The target is a transcriptional regulator, or possibly one domain of it.

Target sequence: MKLIVAVVQDKDVPKLMEEIVKAGFSATKLASTGGFLREGNSTFLIGVEEDQVERVLDVIKKTCRSREQLVTPVTPVGPGESYVPYPIGVIVGGATVFILNVDRFIKI

Starting minibinder: QNHPFEFGGVVKFTKEALVSIFKSMAEQARKNGLPKEDVVQAIVAIVRASGIDSKKLEKKLTERVASEGFDELLELFKRELRQ

Modelled complex:
């Protein structure tokens, strides 16, 4: 079981939520903290099985493309390298994404 | 019956789980050069969603995020969370 934590610009939030639900995943949008740190960002939690992580990352990448940055985690480091198929803790489009291993986080 | 990991409107993590979450995000951010501010934003949001009063914690993390490393921020997080 994986927990995906995505810090997403508010302008991308409605489209990301729509596309995540269309892809068949559940997501929780957490209220943004004070604008002091990062103005206009929200945090998403998306819980999935290990074999679904790539699909969620693809949705985030396609949805959160509204930035001025080129996000190719390996390109700035070395020419000729291909994209990593399963990034962990990277910028994906205009979002910062963390992938966590979770067994039992919700106390019952 | 299969229950995908669902977050209802309320996310409830134990304090121990919150520390583990912060550690994991910090490790990934350190490894990949991700913004410390995004880690702090995420963890404060998760703490608040868990029903924990996060005002003092948020203020202290925000004051120190620019100048402190993740080890110091994690220690502060653990200390404030225990109260």
């Amino acid at each position: 079981m994986k927990l995906i934590v995505a810090v997403v610009q508010d302008k991308d939030v409605p489209k990301l939520m729509e596309e995540i639900v269309k892809a068949g995943f559940s997501a929780t949008k957490l209220a943004s903290t004070g604008g002091f740190l990062r103005e206009g960002n929200s945090t998403f939690l998306i819980g999935v099985e290990e074999d679904q992580v790539e699909r969620v990352l693809d949705v985030i990448k396609k949805t959160c493309r509204s930035r001025e940055q080129l996000v190719t985690p390996v390109t700035p480091v070395g020419p000729g390298e291909s994209y990593v198929p399963y990034p962990i803790g990277v910028i994906v489009g205009g979002a910062t994404v963390f992938i966590l291993n979770v067994d039992r986080f919700i106390k019952i | 019956q299969n229950h995908p990991f669902e977050f209802g409107g309320v996310v409830k993590f134990t304090k121990e789980a919150l520390v583990s979450i912060f550690k994991s995000m910090a490790e990934q951010a350190r490894k990949n050069g991700l913004p410390k501010e995004d880690v702090v934003q995420a963890i404060v949001a998760i703490v608040r969603a868990s029903g924990i009063d996060s005002k003092k914690l948020e203020k202290k993390l925000t004051e120190r995020v620019a100048s402190e490393g993740f080890d110091e921020l994690l220690e502060l997080f653990k200390r404030e969370l225990r109260q």

All structures and binding effects described here are computed, not measured.

In the binder, loop residue L34 rests on target G89, V90, I91 and T96, Q41 in helix 2 hydrogen-bonds to the backbone of target N41, and loop residue S54 has no lasting contact. Does L34→A/Q41→F/S54→A compromise recognition of the target?

Prediction: No, modelled recognition is about the same, and the starting design stays. In a shifted pose, the phenylalanine meets target V7, R38, N41 and S42, and binder A34 reaches target F98. Binder M25 and D38 lose some packing, so gains and losses may cancel.

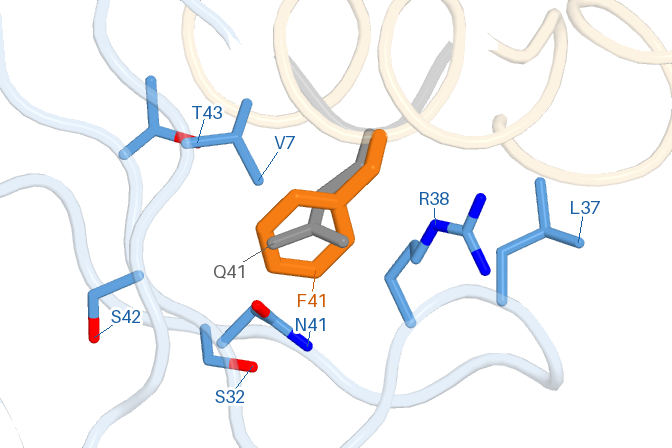
Q41→F, with the old side chain gray, the new one orange, and target residues including V7, R38 and N41 blue. Here and below, any dashes link polar atoms that lie close in one sampled model; the text goes by what most predictions agree on, which may be fewer bonds.

Binder loop residue F5 lies against target G47. Does F5→Y leave the predicted affinity intact?

Prediction: Yes, computed affinity is essentially intact, though the change is not kept. The tyrosine only grazes target T28 and F105, suggesting that the original contact contributes little.

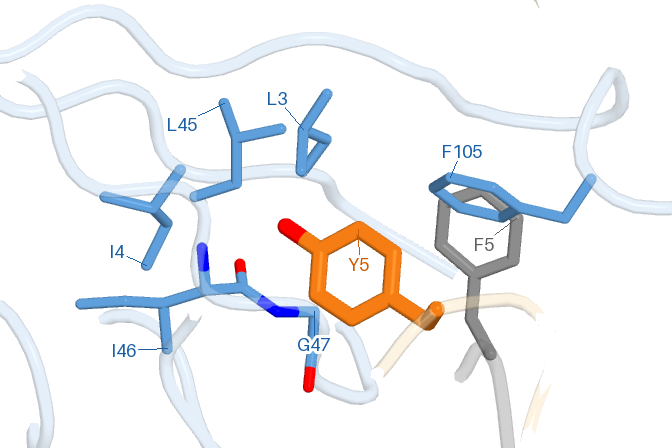
F5→Y near target L3, G47 and F105, with the old binder overlaid on the new pose.

In the same loop, binder F7 leans on target T28. After F7→L, is the binder expected to attach better?

Prediction: No, it is expected to attach about as before, and F7 stays. Leucine merely brushes target A27 and T28, so an aromatic ring seems dispensable here.

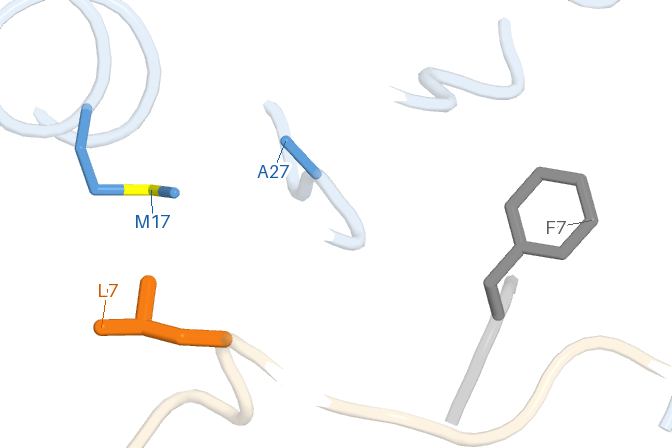
F7→L near target M17 and A27, with the old binder overlaid on the new pose.

Along binder helix 2, V40 touches target L37, Q41 bonds to the backbone of target N41, and A49 touches target L30. Does V40→E/Q41→L/A49→L compromise recognition?

Prediction: Yes, modelled recognition is compromised, and the variant is dropped. The pose shifts, and binder L49 reaches target L45, while binder E40 and L41 make only glancing contacts. A charge beside the target's nonpolar F36 and L37 may be unfavorable, but no change is isolated.

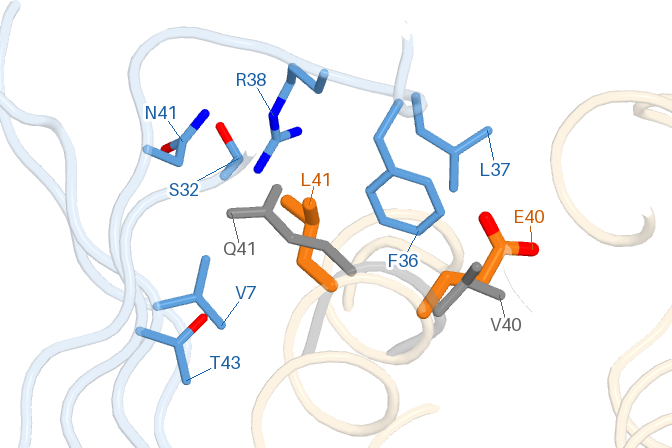
Q41→L and V40→E beside target F36, L37, R38 and N41.

Binder A42, also in helix 2, lightly touches V5, V7 and T43 on the target's strands. Does A42→Y leave the predicted affinity intact?

Prediction: No, computed affinity drops sharply, so alanine stays. Tyrosine contacts target V7 and F98, but the binder moves and its D38 loses a hydrogen bond to target T96. The ring probably needs more room than the original pose allows.

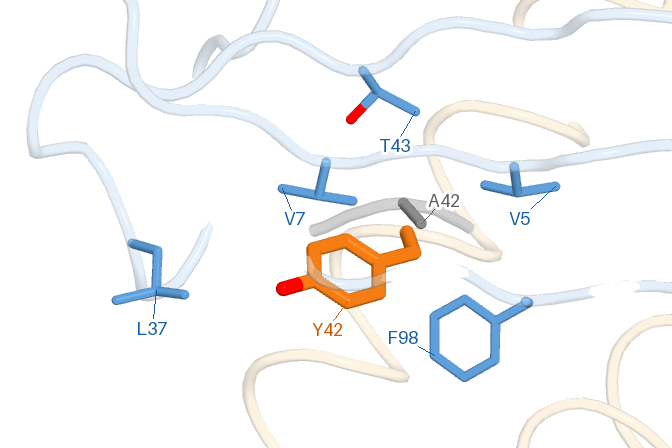
A42→Y among target V5, V7, T43 and F98.

Binder loop residues F7 and F13 rest on target T28 and L3 respectively, and A45 in helix 2 rests on target L30. After F7→D/F13→L/A45→V, is the binder expected to attach better?

Prediction: No, it is expected to attach less well, and none of the changes is kept. Both loop positions disengage in a shifted pose, while the valine touches target L30 and T43. Lost loop packing or extra bulk beneath the helix could be responsible.

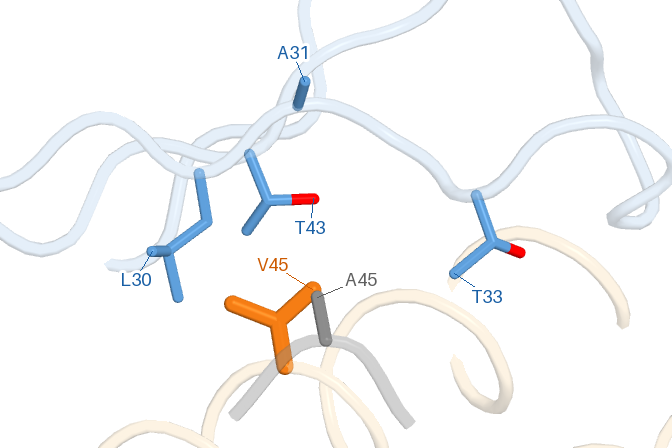
A45→V beside target L30, A31, T33 and T43.

R48 in binder helix 2 hydrogen-bonds to the backbone of target S32. Does R48→E compromise recognition?

Prediction: No, modelled recognition is largely unaffected, and the starting design remains the best design so far. Glutamate loses the bond and only skims target T33, implying that neither the bond nor the positive charge is essential.

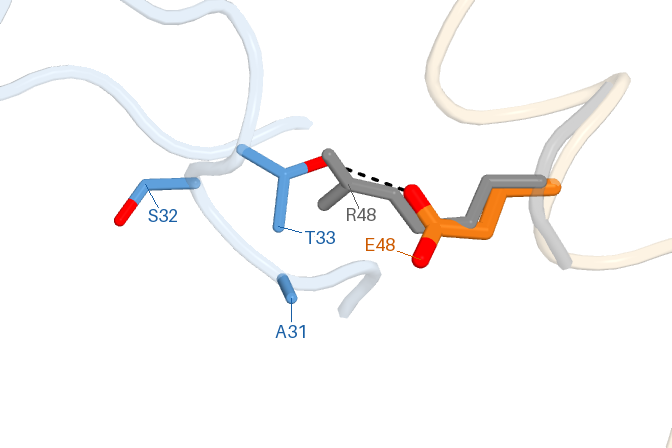
R48→E beside target A31, S32 and T33.

In binder helix 2, A42 grazes target V5, V7 and T43, and I46 sits against target V5, L30 and L45. V65 in helix 3 brushes target L37. Does A42→T/I46→V/V65→S leave the predicted affinity intact?

Prediction: No, computed affinity falls steeply, and the variant is discarded. No reliable bound arrangement emerges, so contacts cannot explain the loss. Crowding at binder position 42 and reduced nonpolar packing are both possibilities.

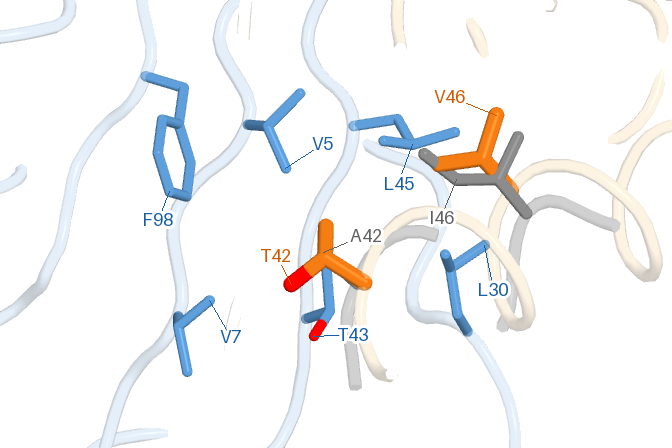
A42→T and I46→V with target V5, V7, L30 and L45.

S24 in binder helix 1 just reaches target I99 and L100. In helix 2, V40 touches target L37, and Q41 bonds to the backbone of target N41. After S24→E/V40→L/Q41→I, is the binder expected to attach better?

Prediction: Yes, it is expected to attach better, and this becomes the best design so far. Binder L40 and I41 both press against target F36 and L37, the isoleucine also meets target R38, and binder E24 lies on target L100. Covering the target's hydrophobic loop residues plausibly helps, though the three contributions cannot be separated.

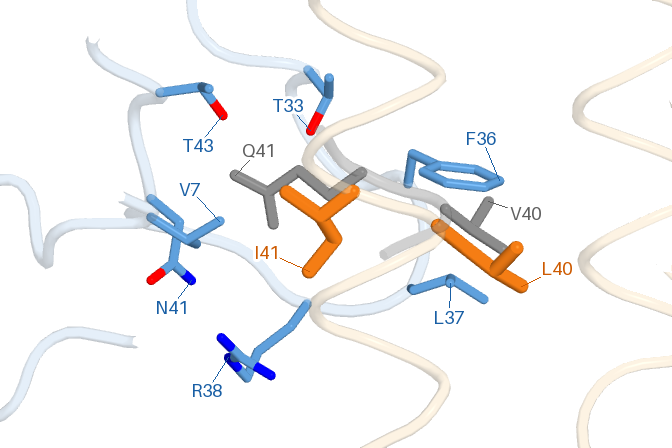
Q41→I and V40→L beside target F36, L37 and R38.

In this new background, binder A45 still rests on target L30. Does A45→L compromise recognition?

Prediction: Yes, modelled recognition suffers, so alanine stays. Leucine reaches target L30, A31 and T33, but binder V44 and R48 lose their hold on that threonine. The larger side chain seems to gain contacts at its neighbors' expense.

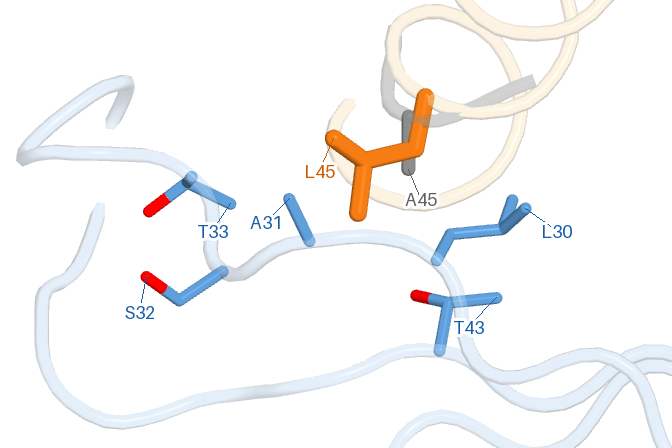
A45→L beside target L30, A31 and T33.

Binder R48 now lies against target T33. Does R48→G leave the predicted affinity intact?

Prediction: Yes, computed affinity holds about level, and the change is not adopted. Glycine makes no lasting contact, while binder E37 gains a salt bridge to target R38 and binder I41 reaches target V7 and T33. These adjustments may offset lost contacts, including some with target F36.

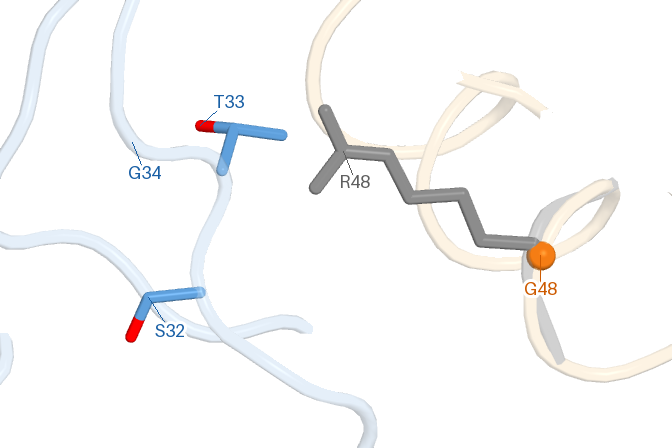
R48→G beside target S32, T33 and G34.

Binder F7 now makes a backbone hydrogen bond to target T28 and touches target G47. Binder A42 grazes target V5, V7, T43 and F98, and E58 in helix 3 rests on target F36. After F7→Q/A42→L/E58→Y, is the binder expected to attach better?

Prediction: No, it is expected to attach far less well, and the variant is dropped. The leucine presses on target V7, T43 and F98, the pose shifts, and binder Q7 and Y58 find no steady partners. Crowding at position 42 would fit the A42→Y result, although the other changes may contribute.

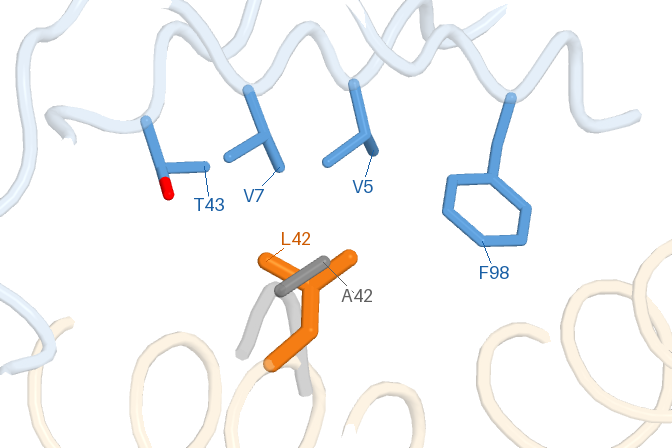
A42→L among target V5, V7, T43 and F98.

The best design so far retains F7, contacting target T28 and G47. Does F7→V compromise recognition?

Prediction: No, modelled recognition is much the same, and F7 stays. The valine scarcely reaches target A27, but binder V11 and F13 pick up target T28 and L45 respectively. The loop appears able to resettle around a smaller nonpolar residue.

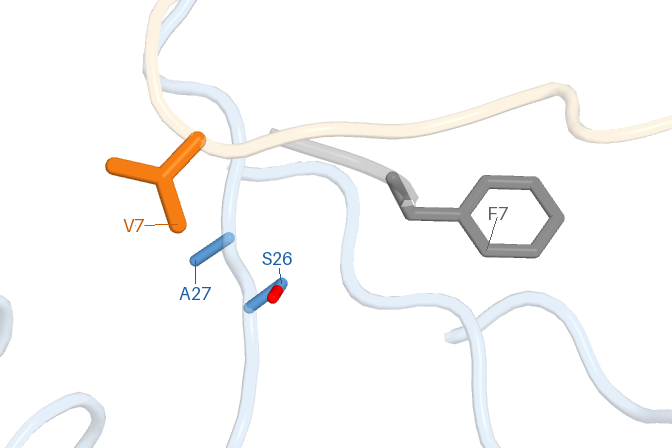
F7→V near target S26 and A27, with the old binder overlaid on the new pose.

Binder R48 leans on target T33 from helix 2. Does R48→K, which preserves the charge, leave the predicted affinity intact?

Prediction: Yes, computed affinity is roughly unchanged, and arginine is retained. Lysine only brushes target S32 and T33, again suggesting that little depends on this side chain.

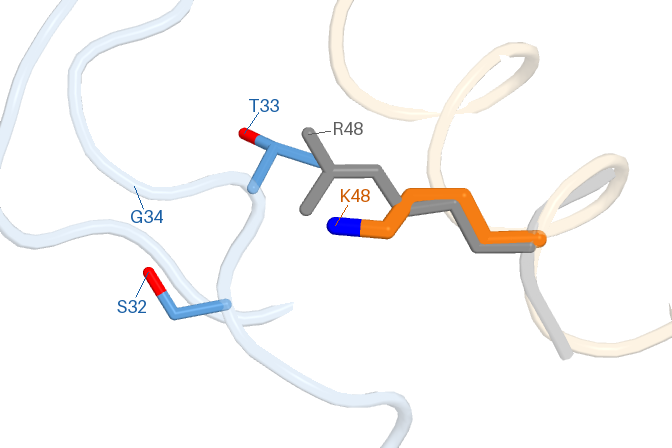
R48→K beside target S32, T33 and G34.

Binder loop residue F13 now touches target F105, while E37 and R48 in helix 2 touch target L37 and T33 respectively. After F13→R/E37→T/R48→L, is the binder expected to attach better?

Prediction: No, it is expected to attach much more weakly, and the changes are discarded. The pose shifts, with binder T37 still on target L37 and binder L48 disengaged. Binder R13 sits near the likewise positive target R104, and binder A17 and I21 lose target F105. Repulsion and lost nonpolar packing are plausible causes, though neither is isolated.

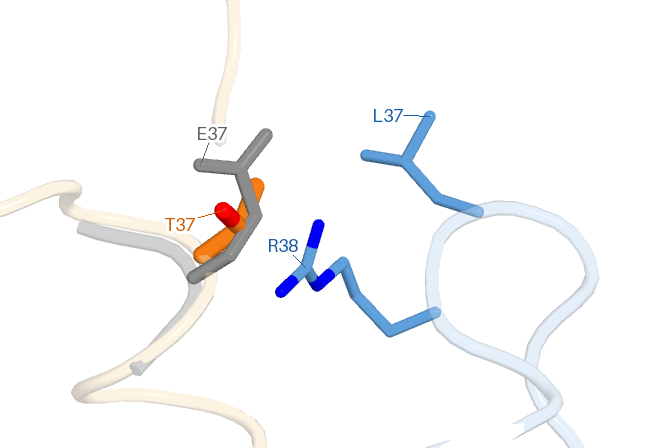
E37→T near target L37 and R38, with the old binder overlaid on the new pose.

Q1, in the loop at the binder's amino terminus, has no lasting target contact. Does Q1→S compromise recognition?

Prediction: No, modelled recognition improves, and the change is kept. Serine makes no steady contact either. Elsewhere, binder V11 and F13 gain target T28 and I106, while binder T14 and A17 lose target I108 and F105. These contacts do not clearly explain the improvement.

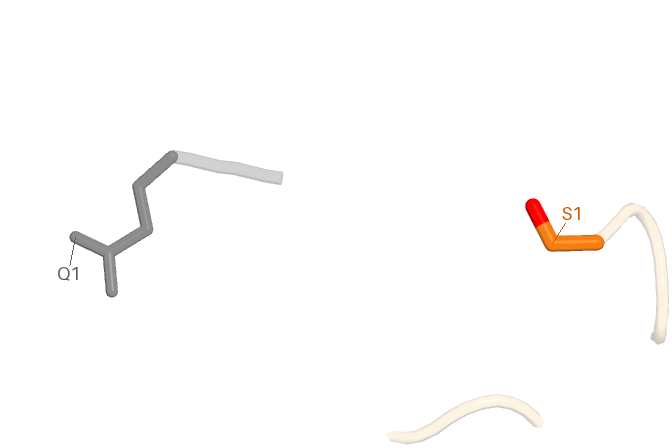
Q1→S, with the old binder overlaid on the new pose and no target residue close enough to draw.

The best design overall carries Q1→S/S24→E/V40→L/Q41→I. It is predicted to bind far better than the start, with a confidently modelled interface.

Final sequence: SNHPFEFGGVVKFTKEALVSIFKEMAEQARKNGLPKEDVLIAIVAIVRASGIDSKKLEKKLTERVASEGFDELLELFKRELRQ

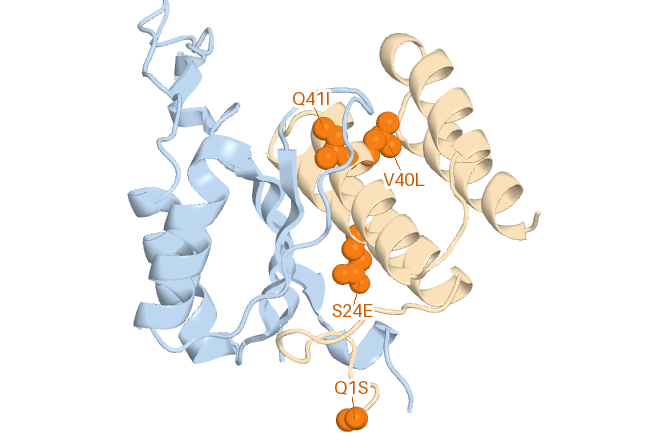
The final complex, with the target pale blue, the binder pale orange and the side chains that differ from the start as orange spheres.

The predictions favor a binder that covers the target's strands with nonpolar side chains. Binder I21, M25, L34, V39 and I46 together cover target V5, L45, T96, F98 and L100. Polar contacts accompany them: binder Q28 bonds to the backbone of target I99, and binder D38 pairs with target R38 and T96. Against target loop residues F36 and L37, the favored combination is leucine at binder position 40 and isoleucine at 41, introduced together with E24, which lies on target L100 and F105.

Binder positions 42 and 45 appear to need something as small as alanine, since every variant enlarging either is predicted to bind less well. Position 7 tolerates smaller nonpolar residues, position 48 accepts varied side chains, and serine is favored at position 1 for no evident reason. On weaker evidence from combined changes, the predictions also favor keeping binder F13, and avoiding a positive charge near target R104 or a negative one at binder position 40.